Student: The target is a PPOX class F420-dependent oxidoreductase from Dactylosporangium.

Target sequence: MSTLDILGRRKQVSLTTFRKDGRPVATPVWHAIDGGQVLIVTEPGSGKVKRLRNSGRVVLAPCDIRGRVPAGAPTFEGTARLVEDPEGVARVRAAIARRYVSARFGYFVNRLLRRTNDSIGIVVTL

Starting minibinder: MSIEEVIKQGMYNEEGLEIAKDSVIKKADERLAEAEAAGEKGKDRKKDLEDIREHTLEIMTIAVAEDDELEEYYLIQNMYDVYKYLNQ

Predicted complex (target, then binder):
């Protein structure tokens, strides 16, 4: 079973990003597998984005809804790049919306409530 | 049972989602009747209410087929946001 197959079977994966001092910070994220890459959408002001501007090193692992990684679960090292152009962000958001019905509805709700809909894409190559 | 009770009791499951959907649809229909009575002044509000109704019903079809607890959790939270909007 390939790395992408293992990650694709989970509704969430743990995304580890690193502080400048090298300390890891793991957070659960929604993800989509597309074009052999892992696509993630997040908020521009998040800690993971700040850390990724400093270092593109990431580790992915399958996790539960609380971000817990099962004992013995494989971990996968990769390199992340940020996607900030509107067309690129729209493509990543579309991939997430195809996989997560609640994301699709959430985008509608944000538009209805006139909330800021700013997003940054994260594209991980493993 | 109401969507507030779903949230308070933590009913993040298919039953809670159905209750949340029913709460949103009922309120949207009440507001739609008000917007229709307002004529031209209610036209933009009517369109928003029709969009809420349409998207809420559409997403239920997909959500039921998937029957996923994590999706149900976020859908209920989002439906509560819509419900609060409708009560303004």
């Amino acid at each position: 079973m390939s790395t992408l197959d293992i990650l694709g079977r989970r509704k969430q994966v743990s995304l580890t990003t690193f502080r400048k001092d090298g300390r890891p910070v793991a957070t659960p994220v929604w993800h989509a597998i597309d074009g052999g890459q892992v696509l993630i959408v997040t908020e521009p002001g998040s800690g993971k984005v700040k850390r990724l501007r400093n270092s593109g090193r990431v580790v992915l692992a399958p996790c539960d809804i609380r971000g817990r990684v099962p004992a013995g679960a494989p971990t996968f090292e990769g390199t992340a790049r940020l996607v900030e152009d509107p067309e690129g962000v729209a493509r990543v958001r579309a991939a997430i919306a195809r996989r997560y019905v609640s994301a699709r509805f959430g985008y509608f709700v944000n538009r209805l409530l006139r909330r800021t809909n700013d997003s940054i894409g994260i594209v991980v190559t493993l | 049972m109401s969507i507030e009770e779903v949230i308070k009791q933590g009913m993040y499951n298919e039953e809670g989602l159905e209750i949340a959907k029913d709460s949103v649809i009922k309120k949207a229909d009440e507001r739609l009747a008000e917007a229709e009575a307002a004529g031209e002044k209610g036209k933009d509000r009517k369109k928003d209410l029709e969009d809420i109704r349409e998207h809420t019903l559409e997403i239920m079809t997909i959500a039921v087929a998937e029957d996923d607890e994590l999706e149900e959790y976020y859908l209920i939270q989002n439906m509560y946001d819509v419900y609060k909007y409708l009560n303004q």

Every structure and every shift in binding here is predicted, not measured.

Is D51N in the binder likely to harm binding?

Tutor: No, it's likely neutral. D51, on helix 3, rests against target F108. Asparagine only grazes that ring, and binder I52 loses touch with it, suggesting that neither contact is critical. The starting design remains the parent, the one we build on.

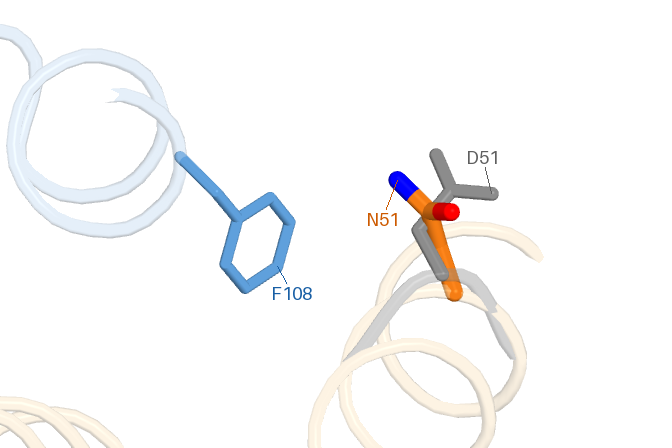
D51N beside target F108, with the old side chain gray, the new one orange and the target blue. Only one of the repeated predictions is pictured each time, with dashes for its possible hydrogen bonds; only those that persist from model to model count as bonds in the text.

Student: What's the effect of I59S on binding?

Tutor: Positive, by prediction. Isoleucine on helix 3 touches target V101, R104 and F105, while serine keeps only F105. However, binder D48 now reaches target L112, and binder H55 reaches F105, so a smaller residue may let the helix settle closer. This design becomes the parent.

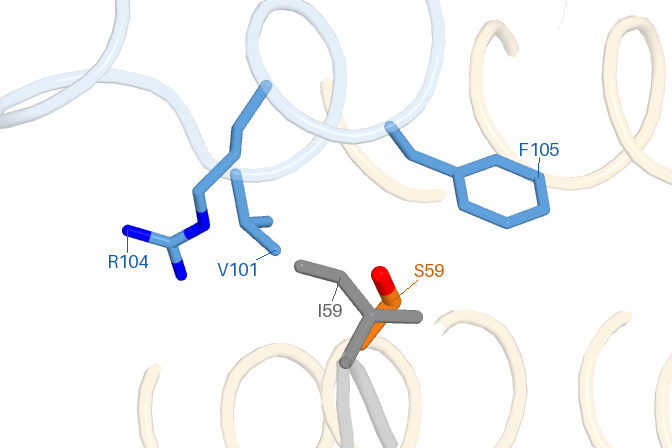
I59S with target V101, R104 and F105.

Student: Is the design with I52W, E71K, N78F and Y85F a better binder than the parent?

Tutor: No, it's predicted to be far poorer, and it can't be placed reliably on the target. In the parent, E71 on helix 4 forms a salt bridge with target K11, which lysine might repel. The other changes alter side chains lying against target F105, F108, L112 and L113, so none can be singled out.

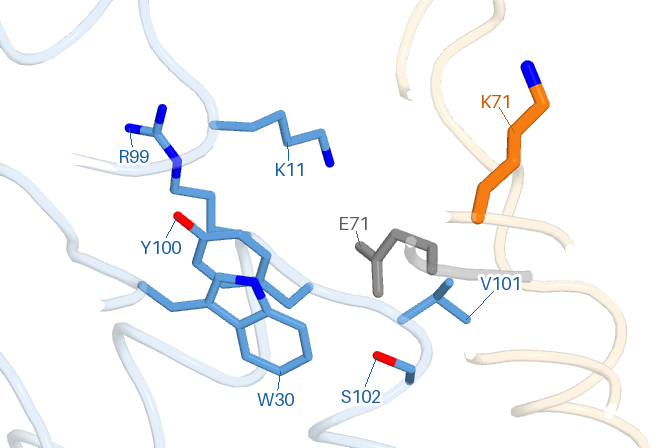
E71K, overlaid on the parent's pose, with target K11, V101 and S102.

Student: Are I52Y, E71L, L75S and M79F together likely to be harmful?

Tutor: Yes, likely very harmful, with no dependable bound structure. Leucine can't reproduce binder E71's salt bridge or its hydrogen bonds to target V101 and S102. The other changes replace side chains that cover target F105, F108 and L112. Any of these could contribute.

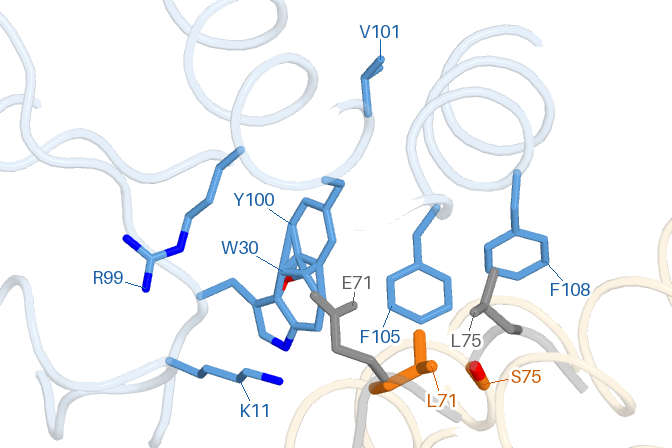
E71L and L75S with target K11, V101 and F105.

Student: What's the effect of L75S alone?

Tutor: Strongly negative, as modelled. L75 on helix 4 sits against target S102 and F105, and with serine the binder's placement becomes uncertain. A small polar group probably leaves that greasy surface uncovered. This change could suffice to explain the previous design's drop, though that doesn't clear its companions.

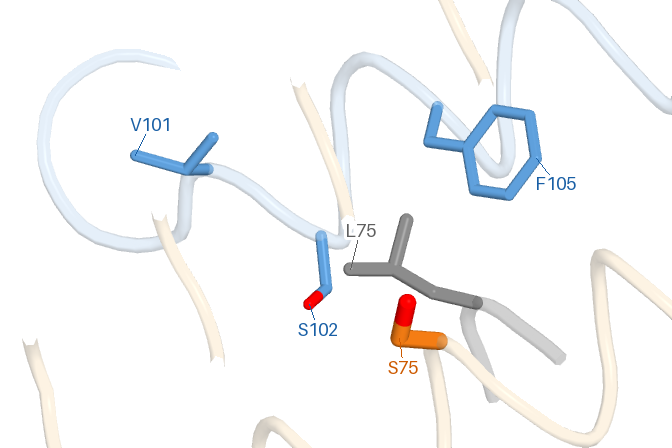
L75S with target V101, S102 and F105.

Student: Does the D48E design bind better than the parent?

Tutor: No, it's expected to bind less well. Either acid on helix 3 touches target L112. Elsewhere, binder N78 picks up target V109, while binder L70 lets go of target I65. These contacts don't clearly explain the loss.

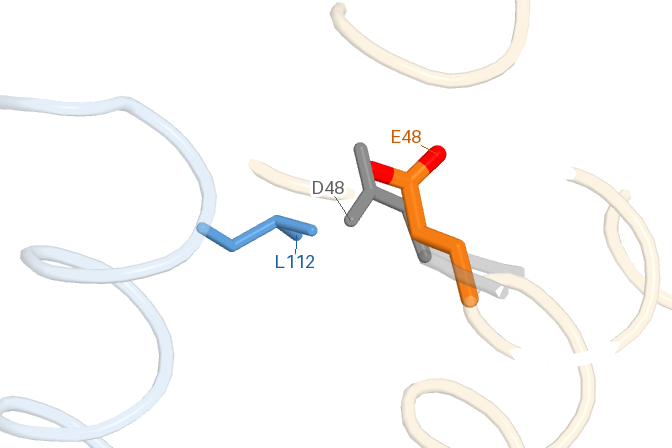
D48E beside target L112.

Student: Is D81Y likely to hurt binding?

Tutor: Yes, it's likely harmful. D81 on helix 4 forms a salt bridge with target R115, whereas tyrosine merely brushes target V109, L113 and R115. Binder N78 gains contact with V109, but that apparently doesn't make up for the charge pair.

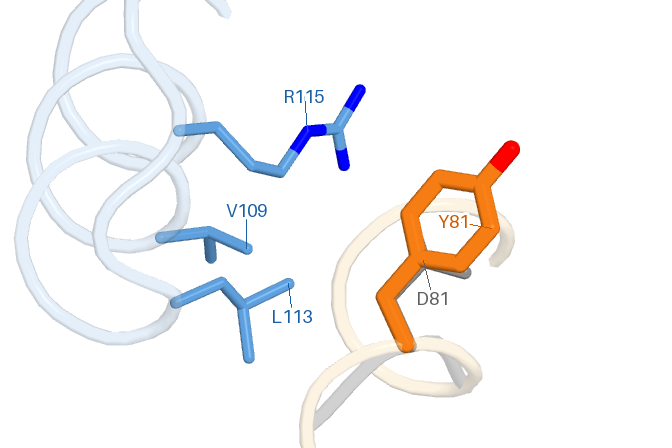
D81Y with target V109, L113 and R115.

Student: What's the predicted effect of M60Y?

Tutor: Neutral. Neither residue at this helix 3 position makes lasting contact with the target. Binder D48 slips off target L112 at no apparent cost. The parent still carries only I59S.

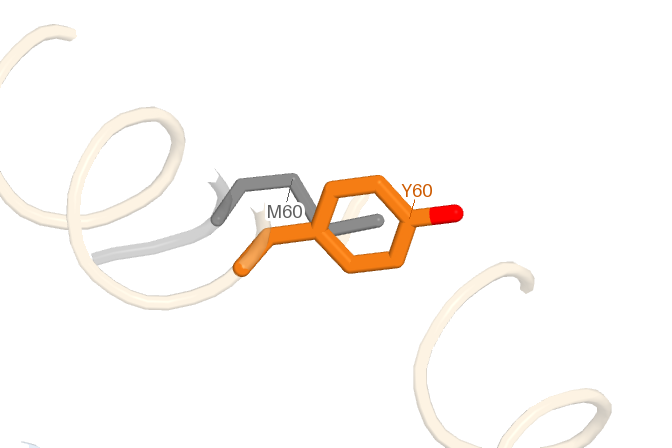
M60Y, with no target residue near enough to draw.

Student: Is the design combining D48E, H55M, M60Y and I62W a better binder?

Tutor: Yes, it's predicted to be better, and it becomes the parent. On helix 3, M55 keeps histidine's contacts with target F105 and F108 and adds R104. Where I62 meets only target V101, tryptophan also spreads over R98, Y100 and R104. Binder E48 still touches target L112, Y60 has no lasting contact, and binder L70 loses target Q12. Since neither D48E nor M60Y helps alone, the broader packing at 55 or 62 is the plausible cause, though neither change is isolated.

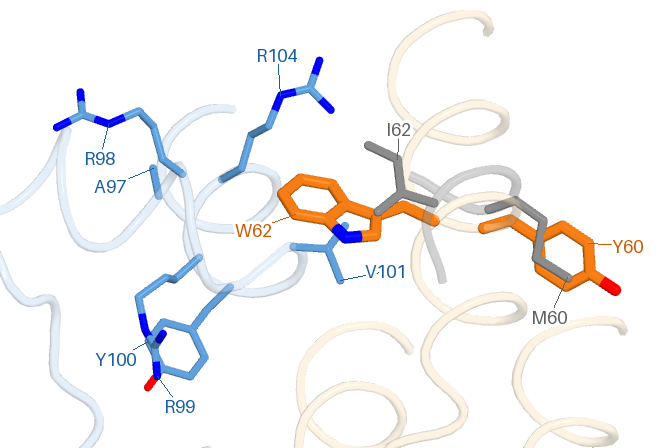
I62W and M60Y with target R98, Y100, V101 and R104.

Student: Is E66V likely to be harmful?

Tutor: No, likely neutral. E66 on helix 3 has a salt bridge to target K11, which valine hardly reaches. Binder E71 also pairs with that lysine, perhaps making E66 dispensable. The parent stays.

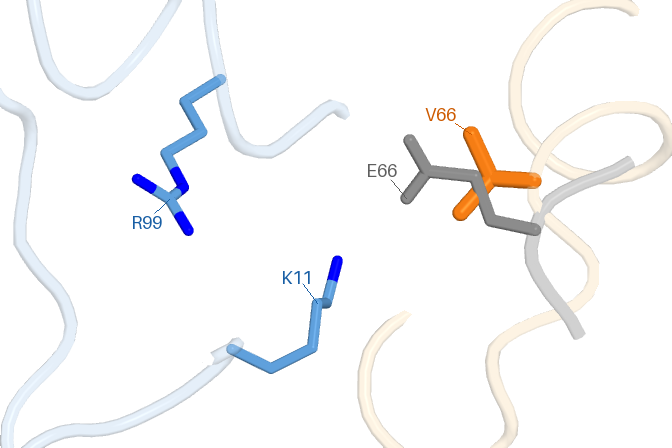
E66V with target K11 and R99.

Student: What effect does W62R have?

Tutor: A neutral one, by prediction. Arginine gives up much of tryptophan's packing but keeps target V101 and hydrogen-bonds to the backbone of target R98 and R99. Those polar contacts seem to compensate. The parent keeps W62.

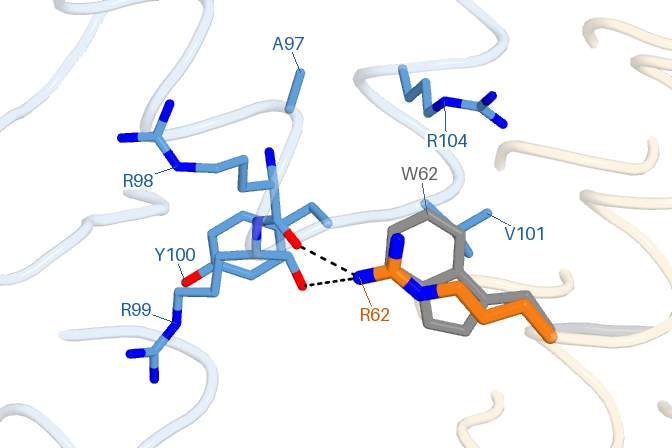
W62R with target R98, R99, Y100, V101 and R104.

Student: Does the E72I design bind better than the parent?

Tutor: Yes, it's computed to be the better binder, and it's the new parent. Neither glutamate nor isoleucine at this helix 4 position steadily touches the target. Neighbouring binder E71 gains contact with target W30, so the benefit may be indirect, but the contacts don't settle it.

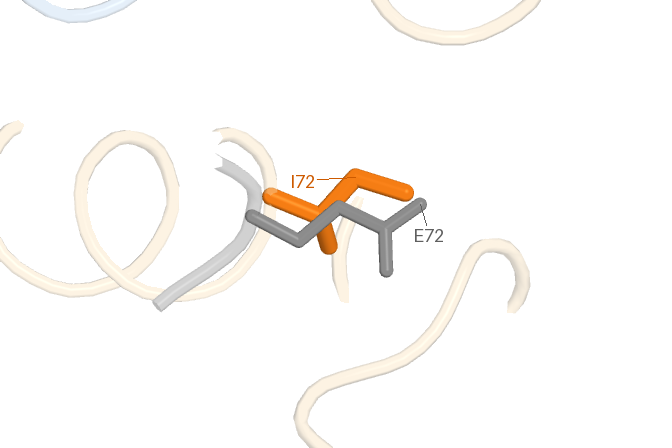
E72I, with no target residue close enough to show.

Student: Are E48L, M55W, V82R and Y85V together likely to harm binding?

Tutor: Yes, likely severely, and no trustworthy complex emerges. In the parent, these positions on helices 3 and 4 cover a hydrophobic stretch including target F105, F108, V109, L112 and L113. Arginine might bury a charge, tryptophan might crowd the rings, and valine might fall short, but their effects can't be separated.

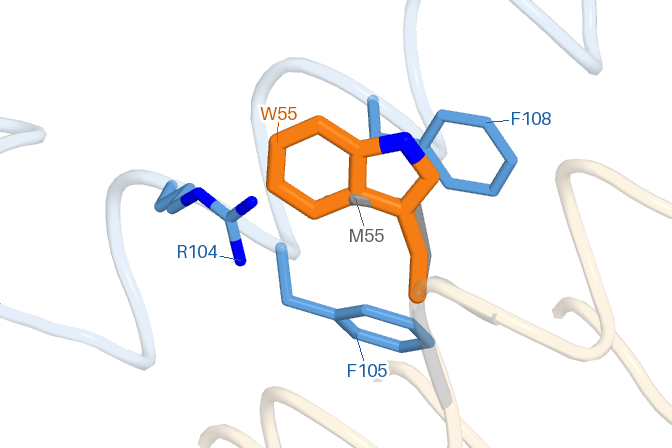
M55W, overlaid on the parent's pose, with target R104, F105 and F108.

Student: What's the effect of L75Q?

Tutor: Strongly negative, as predicted. Glutamine keeps leucine's contact with target S102 but loses F105, and binder W62 comes away from target R98, R99 and Y100. New contacts from binder N78 and D81 don't compensate. Taken with L75S, this suggests that position 75 needs hydrophobic character and that length alone isn't enough.

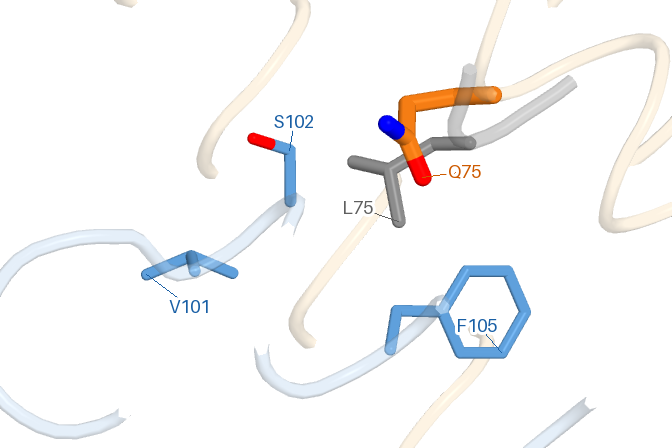
L75Q with target V101, S102 and F105.

Student: Is the E71Y design a better binder than the parent?

Tutor: No, it's expected to be far poorer. Tyrosine hydrogen-bonds to target Q12 and W30, but forfeits the salt bridge to K11 and the hydrogen bonds to the V101 and S102 backbone and the S102 side chain. Binder W62 also loses target R98, R99 and Y100. A carboxylate seems especially suited here, since it can pair with a charge while accepting hydrogen bonds.

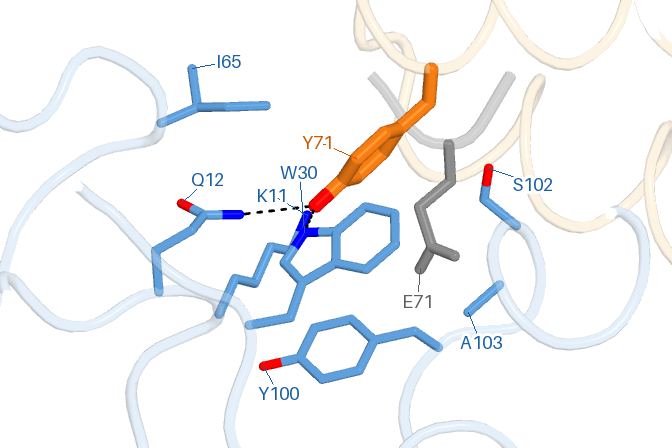
E71Y with target K11, Q12, W30 and S102.

Student: Is combining M55R, L70E, D81Y and V82L likely to be harmful?

Tutor: Yes, likely very harmful. Binder R55 loses target R104 and F105 and sits near the like-charged target R111. On helix 4, E70 trades target I65 for hydrogen bonds to Q12 and W30, Y81 touches target R115 without a salt bridge, and L82 loses target V109 and L112. D81Y is unfavorable alone in an earlier parent, but its share here is unclear.

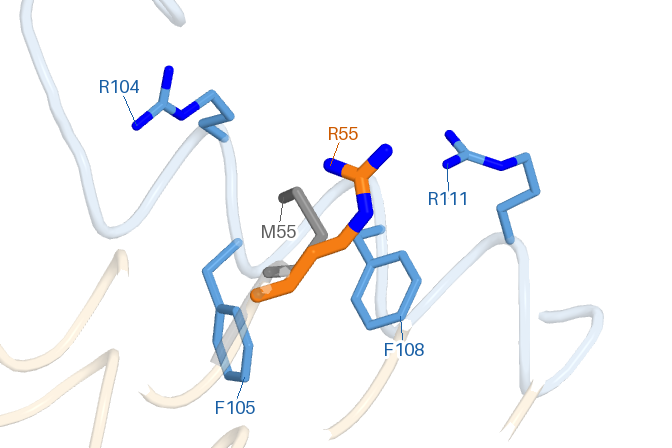
M55R with target R104, F105, F108 and R111.

Student: What's the combined effect of M55D, S59M, W62Y and L70F?

Tutor: Strongly negative, as modelled. Binder D55 loses target R104, and binder E58 loses its salt bridge to that arginine. Y62 retains only target V101. M59 adds target S102, while F70 trades target W30 for Q12 and D64. Reduced coverage around R104 or renewed bulk at 59 could be responsible, but no change is isolated.

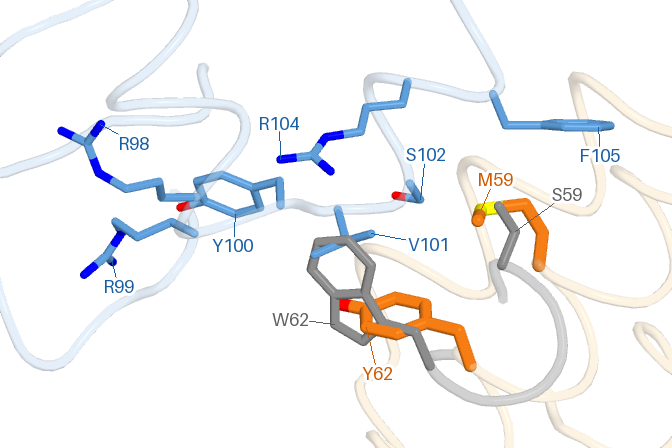
W62Y and S59M with target R98, V101, S102, R104 and F105.

Student: Which design comes out best overall?

Tutor: The one carrying D48E, H55M, I59S, M60Y, I62W and E72I. It's predicted to bind far better than the start, with a confidently modelled interface.

Its sequence: MSIEEVIKQGMYNEEGLEIAKDSVIKKADERLAEAEAAGEKGKDRKKELEDIREMTLESYTWAVAEDDELEIYYLIQNMYDVYKYLNQ

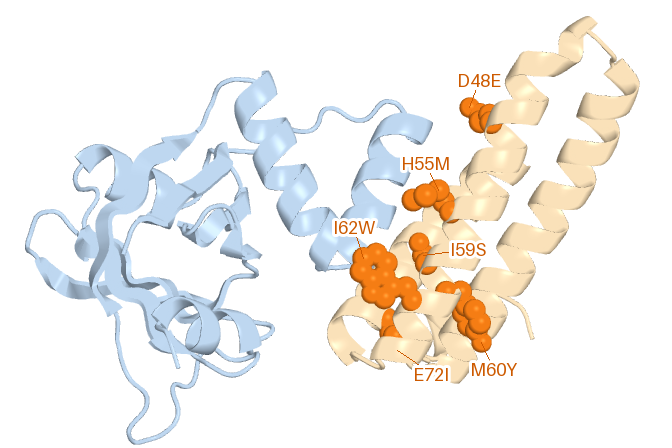
The final complex, with the target pale blue, the binder pale orange and side chains that differ from the start as orange spheres.

Student: So what does this target want from a binder?

Tutor: The predictions most clearly favor two anchors on helix 4: glutamate at 71, engaging target K11, V101 and S102, and leucine at 75, against target F105. They also favor aspartate at 81, paired with target R115.

On helix 3, they prefer small serine to isoleucine at 59, and favor methionine at 55 in combination with a large residue at 62, either tryptophan for packing or arginine for backbone hydrogen bonds. Binder I52, M79, V82 and Y85 cover the target's hydrophobic face from F105 to L113, though none is varied alone. Isoleucine is preferred to glutamate at 72 for unclear reasons, while 51, 60 and 66 tolerate the changes tried.

The predictions argue against removing the acid at 71 or 81 and against a polar residue at 75. More tentatively, since the evidence comes from combined changes, they disfavor a charge at 55 or 82.